A tyrosine, offering both a ring to lean on and a hydroxyl to hydrogen-bond with, marks this site on the HTH La-type RNA-binding domain of La-related protein 6B from Arabidopsis thaliana.

The target sequence is: TGLPEDSIQKIVNQVEYYFSDLNLATTDHLMRFICKDPEGYVPIHVVASFKKIKAVINNNSQLAAVLQNSAKLFVSEDGKKVRRISPITESA

The starting design, a 66-residue minibinder, is: PGPYARRVLAQMSRAEQRFFRRLHRKYRRAIERILRRRGVRDPAEMERQVTQVLVAAMGTHADIHN

Predicted complex (target, then binder):
């Protein structure tokens, strides 16, 4: 991927947080994308646009590759979208 | 607000305090529901964790809305 291992882990942890129950409960942005998709996917380009991600990740393909390191997130086979593996357990 | 929240707010600008309070009003009950499900029972611990979640939410909102 071209990134140091600790940078990879920091990005993975940050994106896992974006998909966490607590973050999803406190922001509408990702939930709107999740609710629009039948399988709960968010486009990679949406996640790549976040400031903390954009500061480190140069392009969507790089982000998709980095997120393959997550045990909590599933990247689609075409590399264009990502979802949480576990169901969202808190709905308001 | 409780003592922990007061200490955290004291370190914020007035604009940040207003934003925190808006998020608190909107999201407190949803956060508490999740934390109770995770086993948080002590009121002081609940206040600390709710506050920490809201501070993190302020950061996430800033990340998303460039």
């Amino acid at each position: 991927t071209g990134l140091p291992e600790d940078s990879i882990q920091k990005i993975v942890n940050q994106v896992e947080y974006y998909f966490s129950d607590l973050n999803l409960a406190t922001t509408d942005h990702l939930m709107r994308f999740i609710c629009k998709d039948p399988e709960g996917y968010v486009p990679i380009h949406v996640v790549a646009s976040f400031k903390k991600i954009k500061a480190v990740i140069n392009n969507n393909s790089q982000l998709a590759a980095v997120l393959q390191n997550s045990a909590k997130l599933f990247v689609s086979e075409d590399g264009k979208k990502v979802r949480r593996i576990s169901p969202i357990t808190e709905s308001a | 607000p409780g003592p922990y929240a007061r200490r955290v707010l004291a370190q914020m600008s007035r604009a940040e305090q207003r934003f925190f309070r808006r998020l608190h009003r909107k999201y407190r009950r949803a956060i508490e529901r999740i934390l109770r499900r995770r086993g948080v029972r002590d009121p002081a611990e609940m206040e600390r964790q709710v506050t920490q979640v809201l501070v993190a939410a302020m950061g996430t909102h800033a990340d998303i809305h460039n």

That tyrosine, target Y18, meets T60 and D63 on the binder's helix 3, while binder helix 2 lies along target D21, L22, A25 and T26. All structures and shifts in binding described here are computed, and none has been checked by measurement. Each mutant is compared with its parent, the best design so far.

What does L23F, in binder helix 2, do?

Prediction: The change is expected to hurt, and L23 stays. The leucine has no lasting contact with the target, and with phenylalanine the complex cannot be modelled reliably. The larger ring may disturb the binder's own packing, but the contacts offer no explanation.

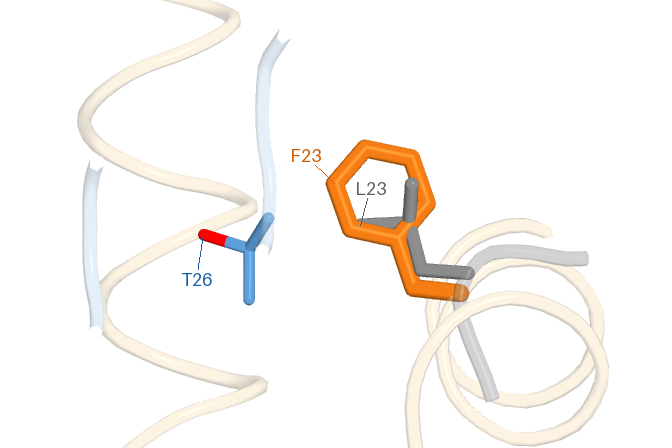
L23F near target T26, with the old side chain in gray, the new in orange and the target's residues in blue. Each close-up shows one of several predicted models, with close polar atoms joined by dashes; a bond that most other predictions lack is treated as absent in the text.

How does I64N, at the end of helix 3, fare?

Prediction: Predicted affinity falls, so the parent keeps I64. Isoleucine rests against target H29 and F50, and asparagine reaches the same rings. A polar amide is probably a poorer partner for this aromatic patch, even though binder A62 gains a backbone hydrogen bond to target K51.

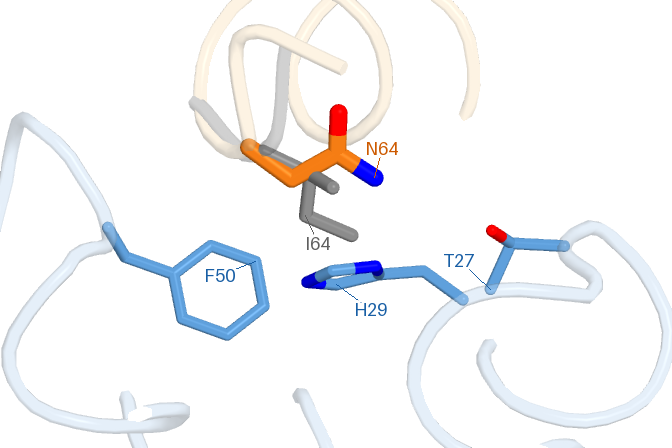
I64N with target T27, H29 and F50.

What if helix 2 carries R37A?

Prediction: This mutant is predicted to be deleterious and is dropped. Arginine forms a salt bridge with target E90 and a hydrogen bond to the backbone of target T89. Alanine instead touches target S91 and bonds backbone to backbone with target A92. Neither that nor a new salt bridge from binder R38 to target D21 seems to replace what the long, charged side chain supplies.

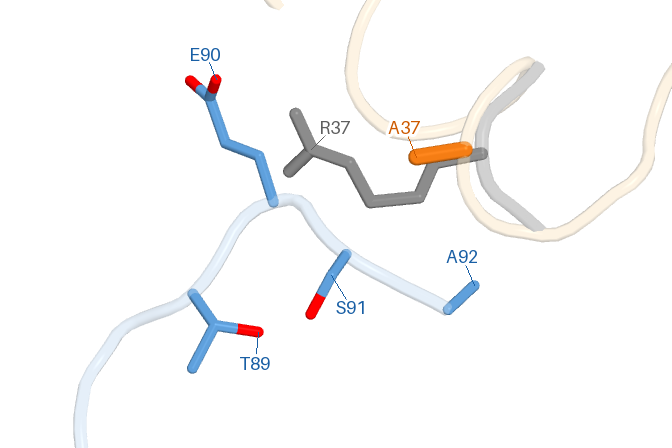
R37A beside target T89, E90, S91 and A92.

And R33K, one turn earlier?

Prediction: The change is predicted to be neutral, and R33 remains. Arginine only grazes target A92, whereas lysine lies against target S91 and A92 and hydrogen-bonds to the S91 backbone. These residues end the target chain and may be too mobile for extra contact to count for much.

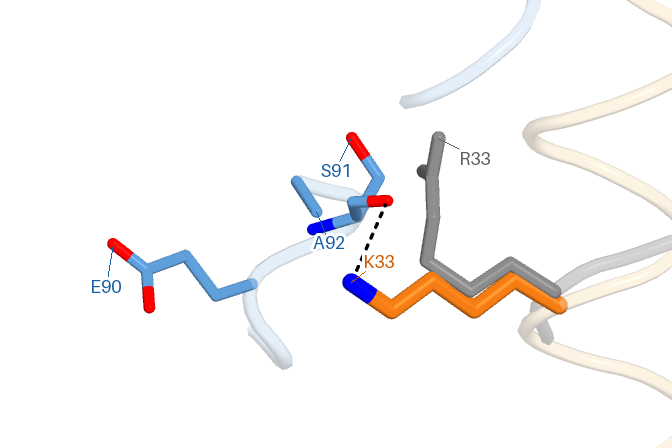
R33K with target E90, S91 and A92.

What follows from K26N, also in helix 2?

Prediction: Predicted affinity falls sharply, and K26 is retained. In the parent, this lysine makes a salt bridge with target D28. The mutant finds no dependable position on the target, perhaps because asparagine has neither the reach nor the positive charge.

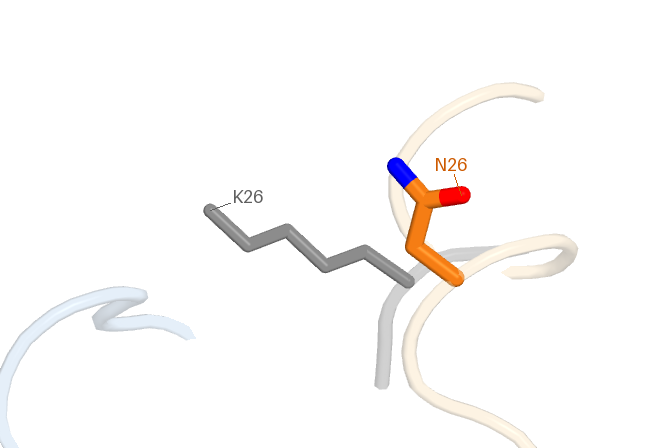
K26N, with the old binder laid onto the new pose.

How does helix 3 respond to A57I?

Prediction: The change is expected to hurt badly and is discarded. Alanine just brushes target T26, and with isoleucine the binding arrangement becomes uncertain. A nonpolar side chain that branches next to the backbone may fit poorly against this threonine-bearing surface.

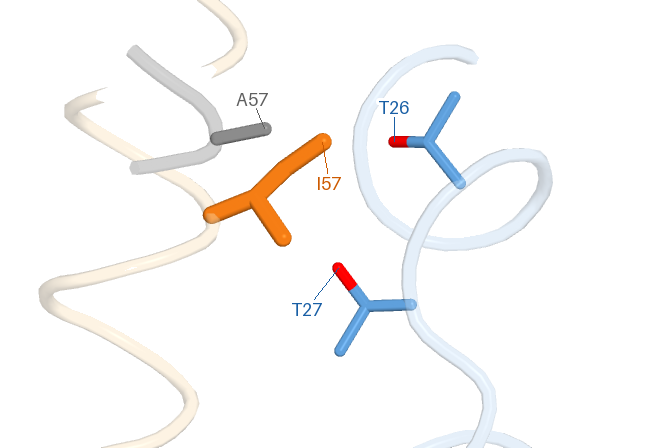
A57I facing target T26 and T27.

What does G59D do in the same helix?

Prediction: Predicted affinity rises greatly, and this mutant becomes the parent. Glycine makes no consistent contact, while aspartate forms a salt bridge with target K52. Binder L35 also settles against target L22, and binder D63 against target Y18, although binder H61 loses its hydrogen bond to the target T26 backbone. The charge pair is the likely source of the gain, and replacing a flexible glycine may also steady the helix.

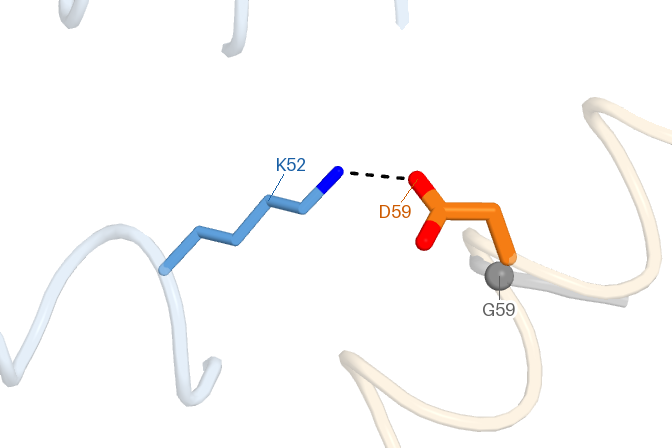
G59D and target K52.

What comes of A30V in helix 2?

Prediction: Modelled binding is about the same, so A30 stays. Alanine scarcely reaches target A25, whereas valine sits against both A25 and A92 of the target. Elsewhere, the binder's tail gains contact with target H29 and K51 while binder L35 leaves target L22, so gains and losses may cancel.

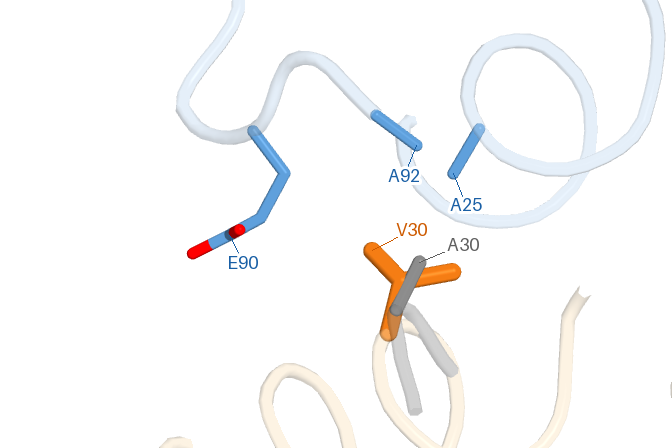
A30V with target A25, E90 and A92.

How does V53Y, in helix 3, compare?

Prediction: It is predicted to be deleterious, and V53 is kept. Both side chains lean on target L22, but with tyrosine, binder I34 parts from target D21 and binder L35 from target L22. The bulky ring plausibly nudges helix 2 aside, a cost that new hydrogen bonds from binder Y27 to target D28 do not appear to repay.

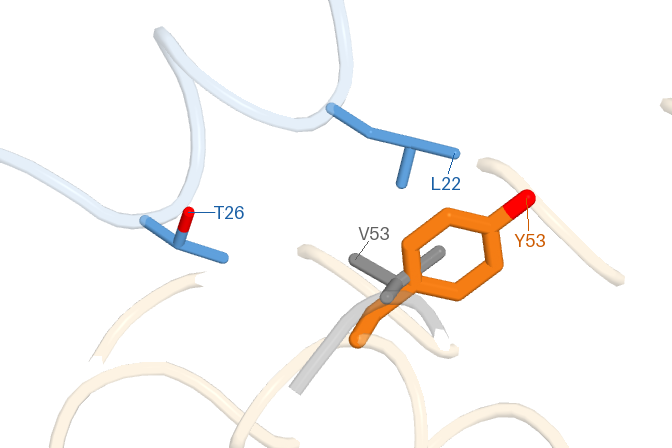
V53Y beside target L22 and T26.

What happens with Y27L in helix 2?

Prediction: A large loss of affinity is expected, and the change is rejected. Tyrosine covers target A25 and T26, while the leucine mutant yields no trustworthy complex. This suggests that the broad ring provides a fit that a smaller hydrophobic side chain cannot.

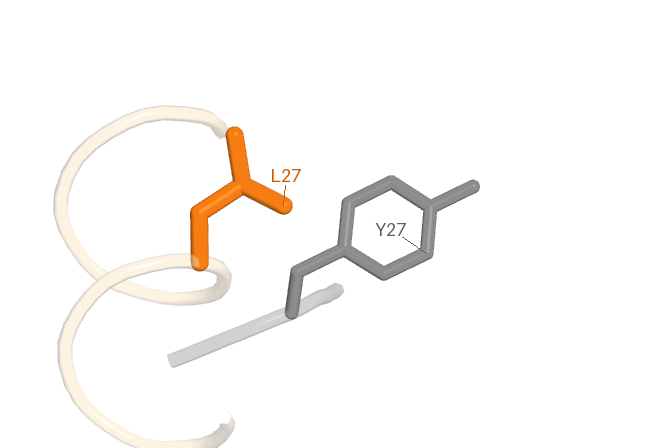
Y27L, with the old binder superimposed on the new pose.

What about D63F, late in helix 3?

Prediction: This is predicted to be strongly deleterious, so D63 stays. Aspartate hydrogen-bonds to target Y18 and to the backbone of target K51 and K52. Phenylalanine cannot make side-chain hydrogen bonds and needs more room, which probably explains why the mutant has no well-defined placement.

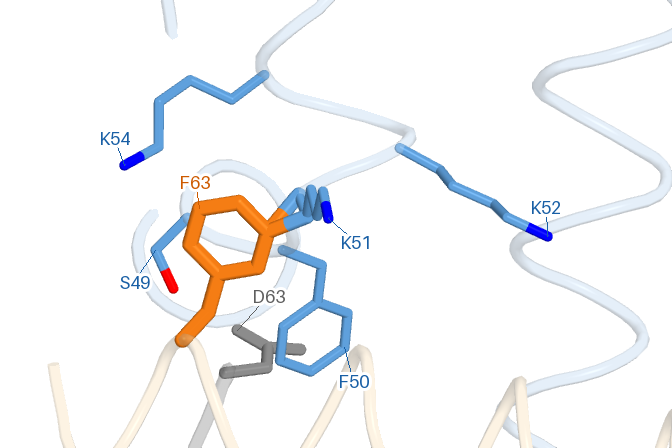
D63F near target S49, F50, K51, K52 and K54, with the old binder laid onto the new pose.

How does R38W, in helix 2, turn out?

Prediction: Predicted affinity dips slightly, and the parent stands. Arginine lies along target L22, whereas tryptophan only skims target D21, and binder L35 loses its hold on L22 as well. The flexible arginine stem seems to cover that leucine better than a rigid ring does.

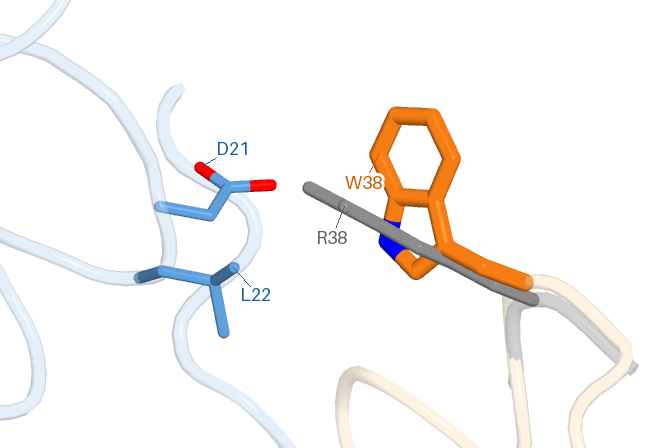
R38W with target D21 and L22.

What is the effect of K26R in helix 2?

Prediction: No real shift in binding is expected, and the change is not carried forward. In this parent, lysine is only loosely in touch with target D28. Arginine makes a salt bridge there, while binder L35 slips off target L22. Together with K26N, this suggests that either long, positive side chain will serve.

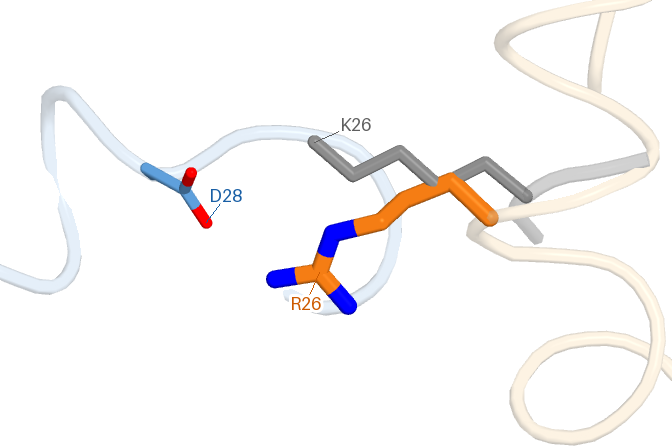
K26R and target D28.

What does A56R do in helix 3?

Prediction: The change is expected to help, and it joins G59D in the parent. Alanine hardly reaches target Y17, but arginine lies against it, with no other contacts changing. An arginine's long stem and flat, charged tip both suit an aromatic ring, which is the likely reason.

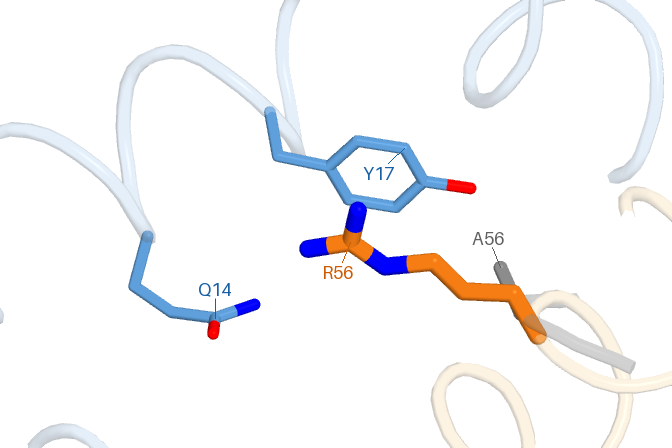
A56R with target Q14 and Y17.

And A5E, in helix 1?

Prediction: It is predicted to be neutral, and A5 remains. Neither alanine nor glutamate keeps any contact with the target. Salt bridges appear from binder R33 to target E90 and from binder R37 to target D21, but these distant rearrangements bring no computed advantage.

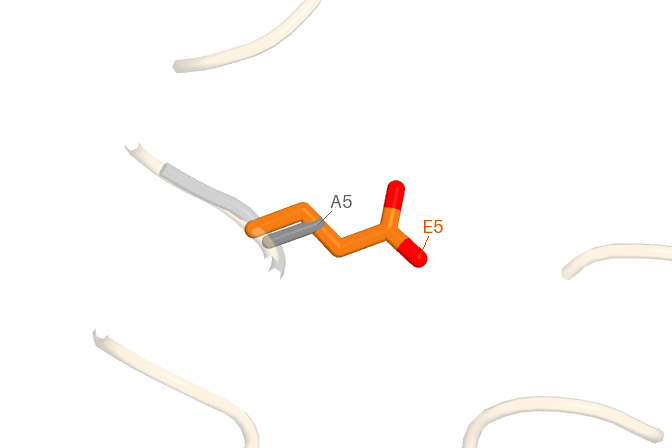
A close-up of A5E on the binder.

How does A30V, in helix 2, behave in the parent carrying R56?

Prediction: It is expected to hurt slightly and is left out. Valine turns alanine's faint touch on target A25 into fuller contact and also meets target E90, while binder Y27 and R33 gain polar interactions. The contacts do not account for the small decline.

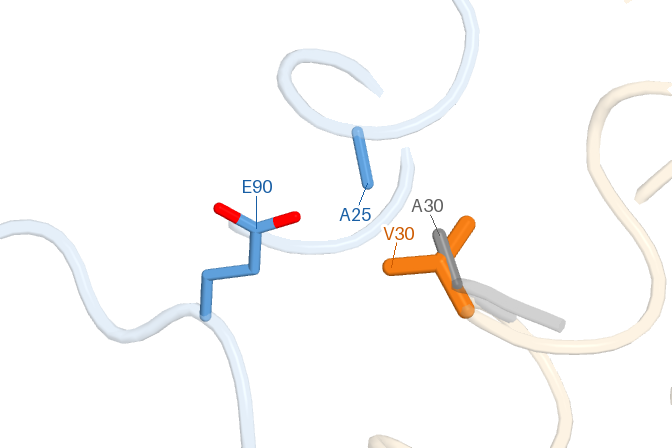
A30V beside target A25 and E90.

What results from I64S, at the end of helix 3?

Prediction: Predicted affinity falls, and I64 is kept. In this parent, isoleucine nestles among target Y18, T27, H29 and F50, while serine reaches only H29 and F50. As with asparagine, a polar side chain seems a poor substitute for hydrophobic bulk in this largely aromatic pocket.

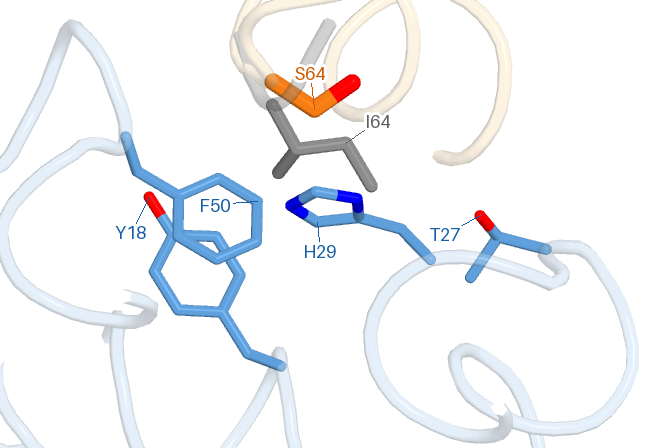
I64S among target Y18, T27, H29 and F50.

What does A57Q do in helix 3?

Prediction: The change is predicted to be beneficial and is adopted. Where alanine merely grazes target T26, glutamine fits against target Y17, N23 and T26 and hydrogen-bonds to each. Set beside A57I, this suggests there is room for a larger side chain if it is slender near the backbone and polar at the tip.

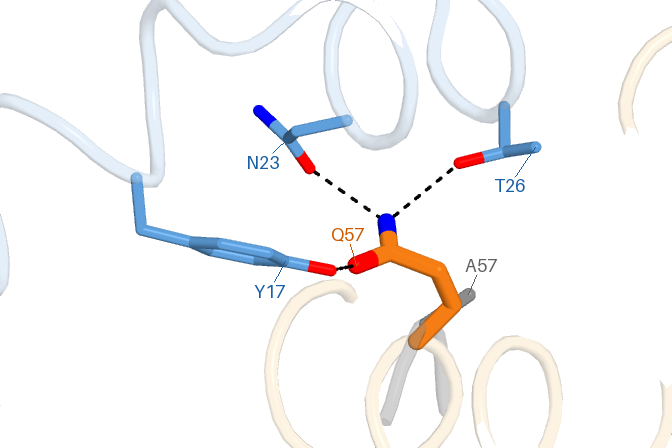
A57Q with target Y17, N23 and T26.

The best design overall combines G59D, A56R and A57Q, and it is predicted to bind far better than the starting design, with a confidently modelled interface.

Its sequence is: PGPYARRVLAQMSRAEQRFFRRLHRKYRRAIERILRRRGVRDPAEMERQVTQVLVRQMDTHADIHN

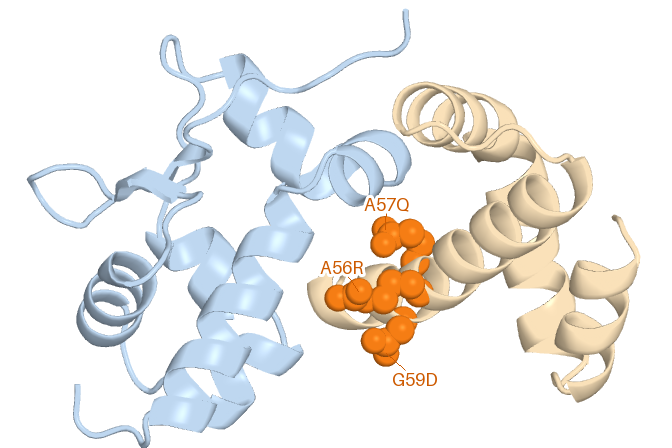
The whole final complex, with the target in pale blue, the binder in pale orange and the side chains from A56R, A57Q and G59D as orange spheres.

What does this target want from a binder?

The predictions favor a helix 3 that matches each patch of the target with suitable chemistry. That means an acid at position 59 for target K52, an arginine at 56 against target Y17, and a flexible amide at 57 for target Y17, N23 and T26. They also favor aspartate at 63, bonded to target Y18 and the backbone of target K51 and K52, a hydrophobic side chain at 64 beside target H29 and F50, and a compact one at 53 on target L22.

On binder helix 2, they favor a long, positive residue at 26 near target D28, tyrosine at 27 over target A25 and T26, and arginines at 37 and 38, by target T89 and L22 respectively. They disfavor large rings at binder positions 23, 53 and 63, and mildly at 38, along with isoleucine at 57, small polar residues at 64, and shorter side chains at 26, 27 and 37. Extra contact with the end of the target chain, from binder position 30 or 33, brings no predicted gain.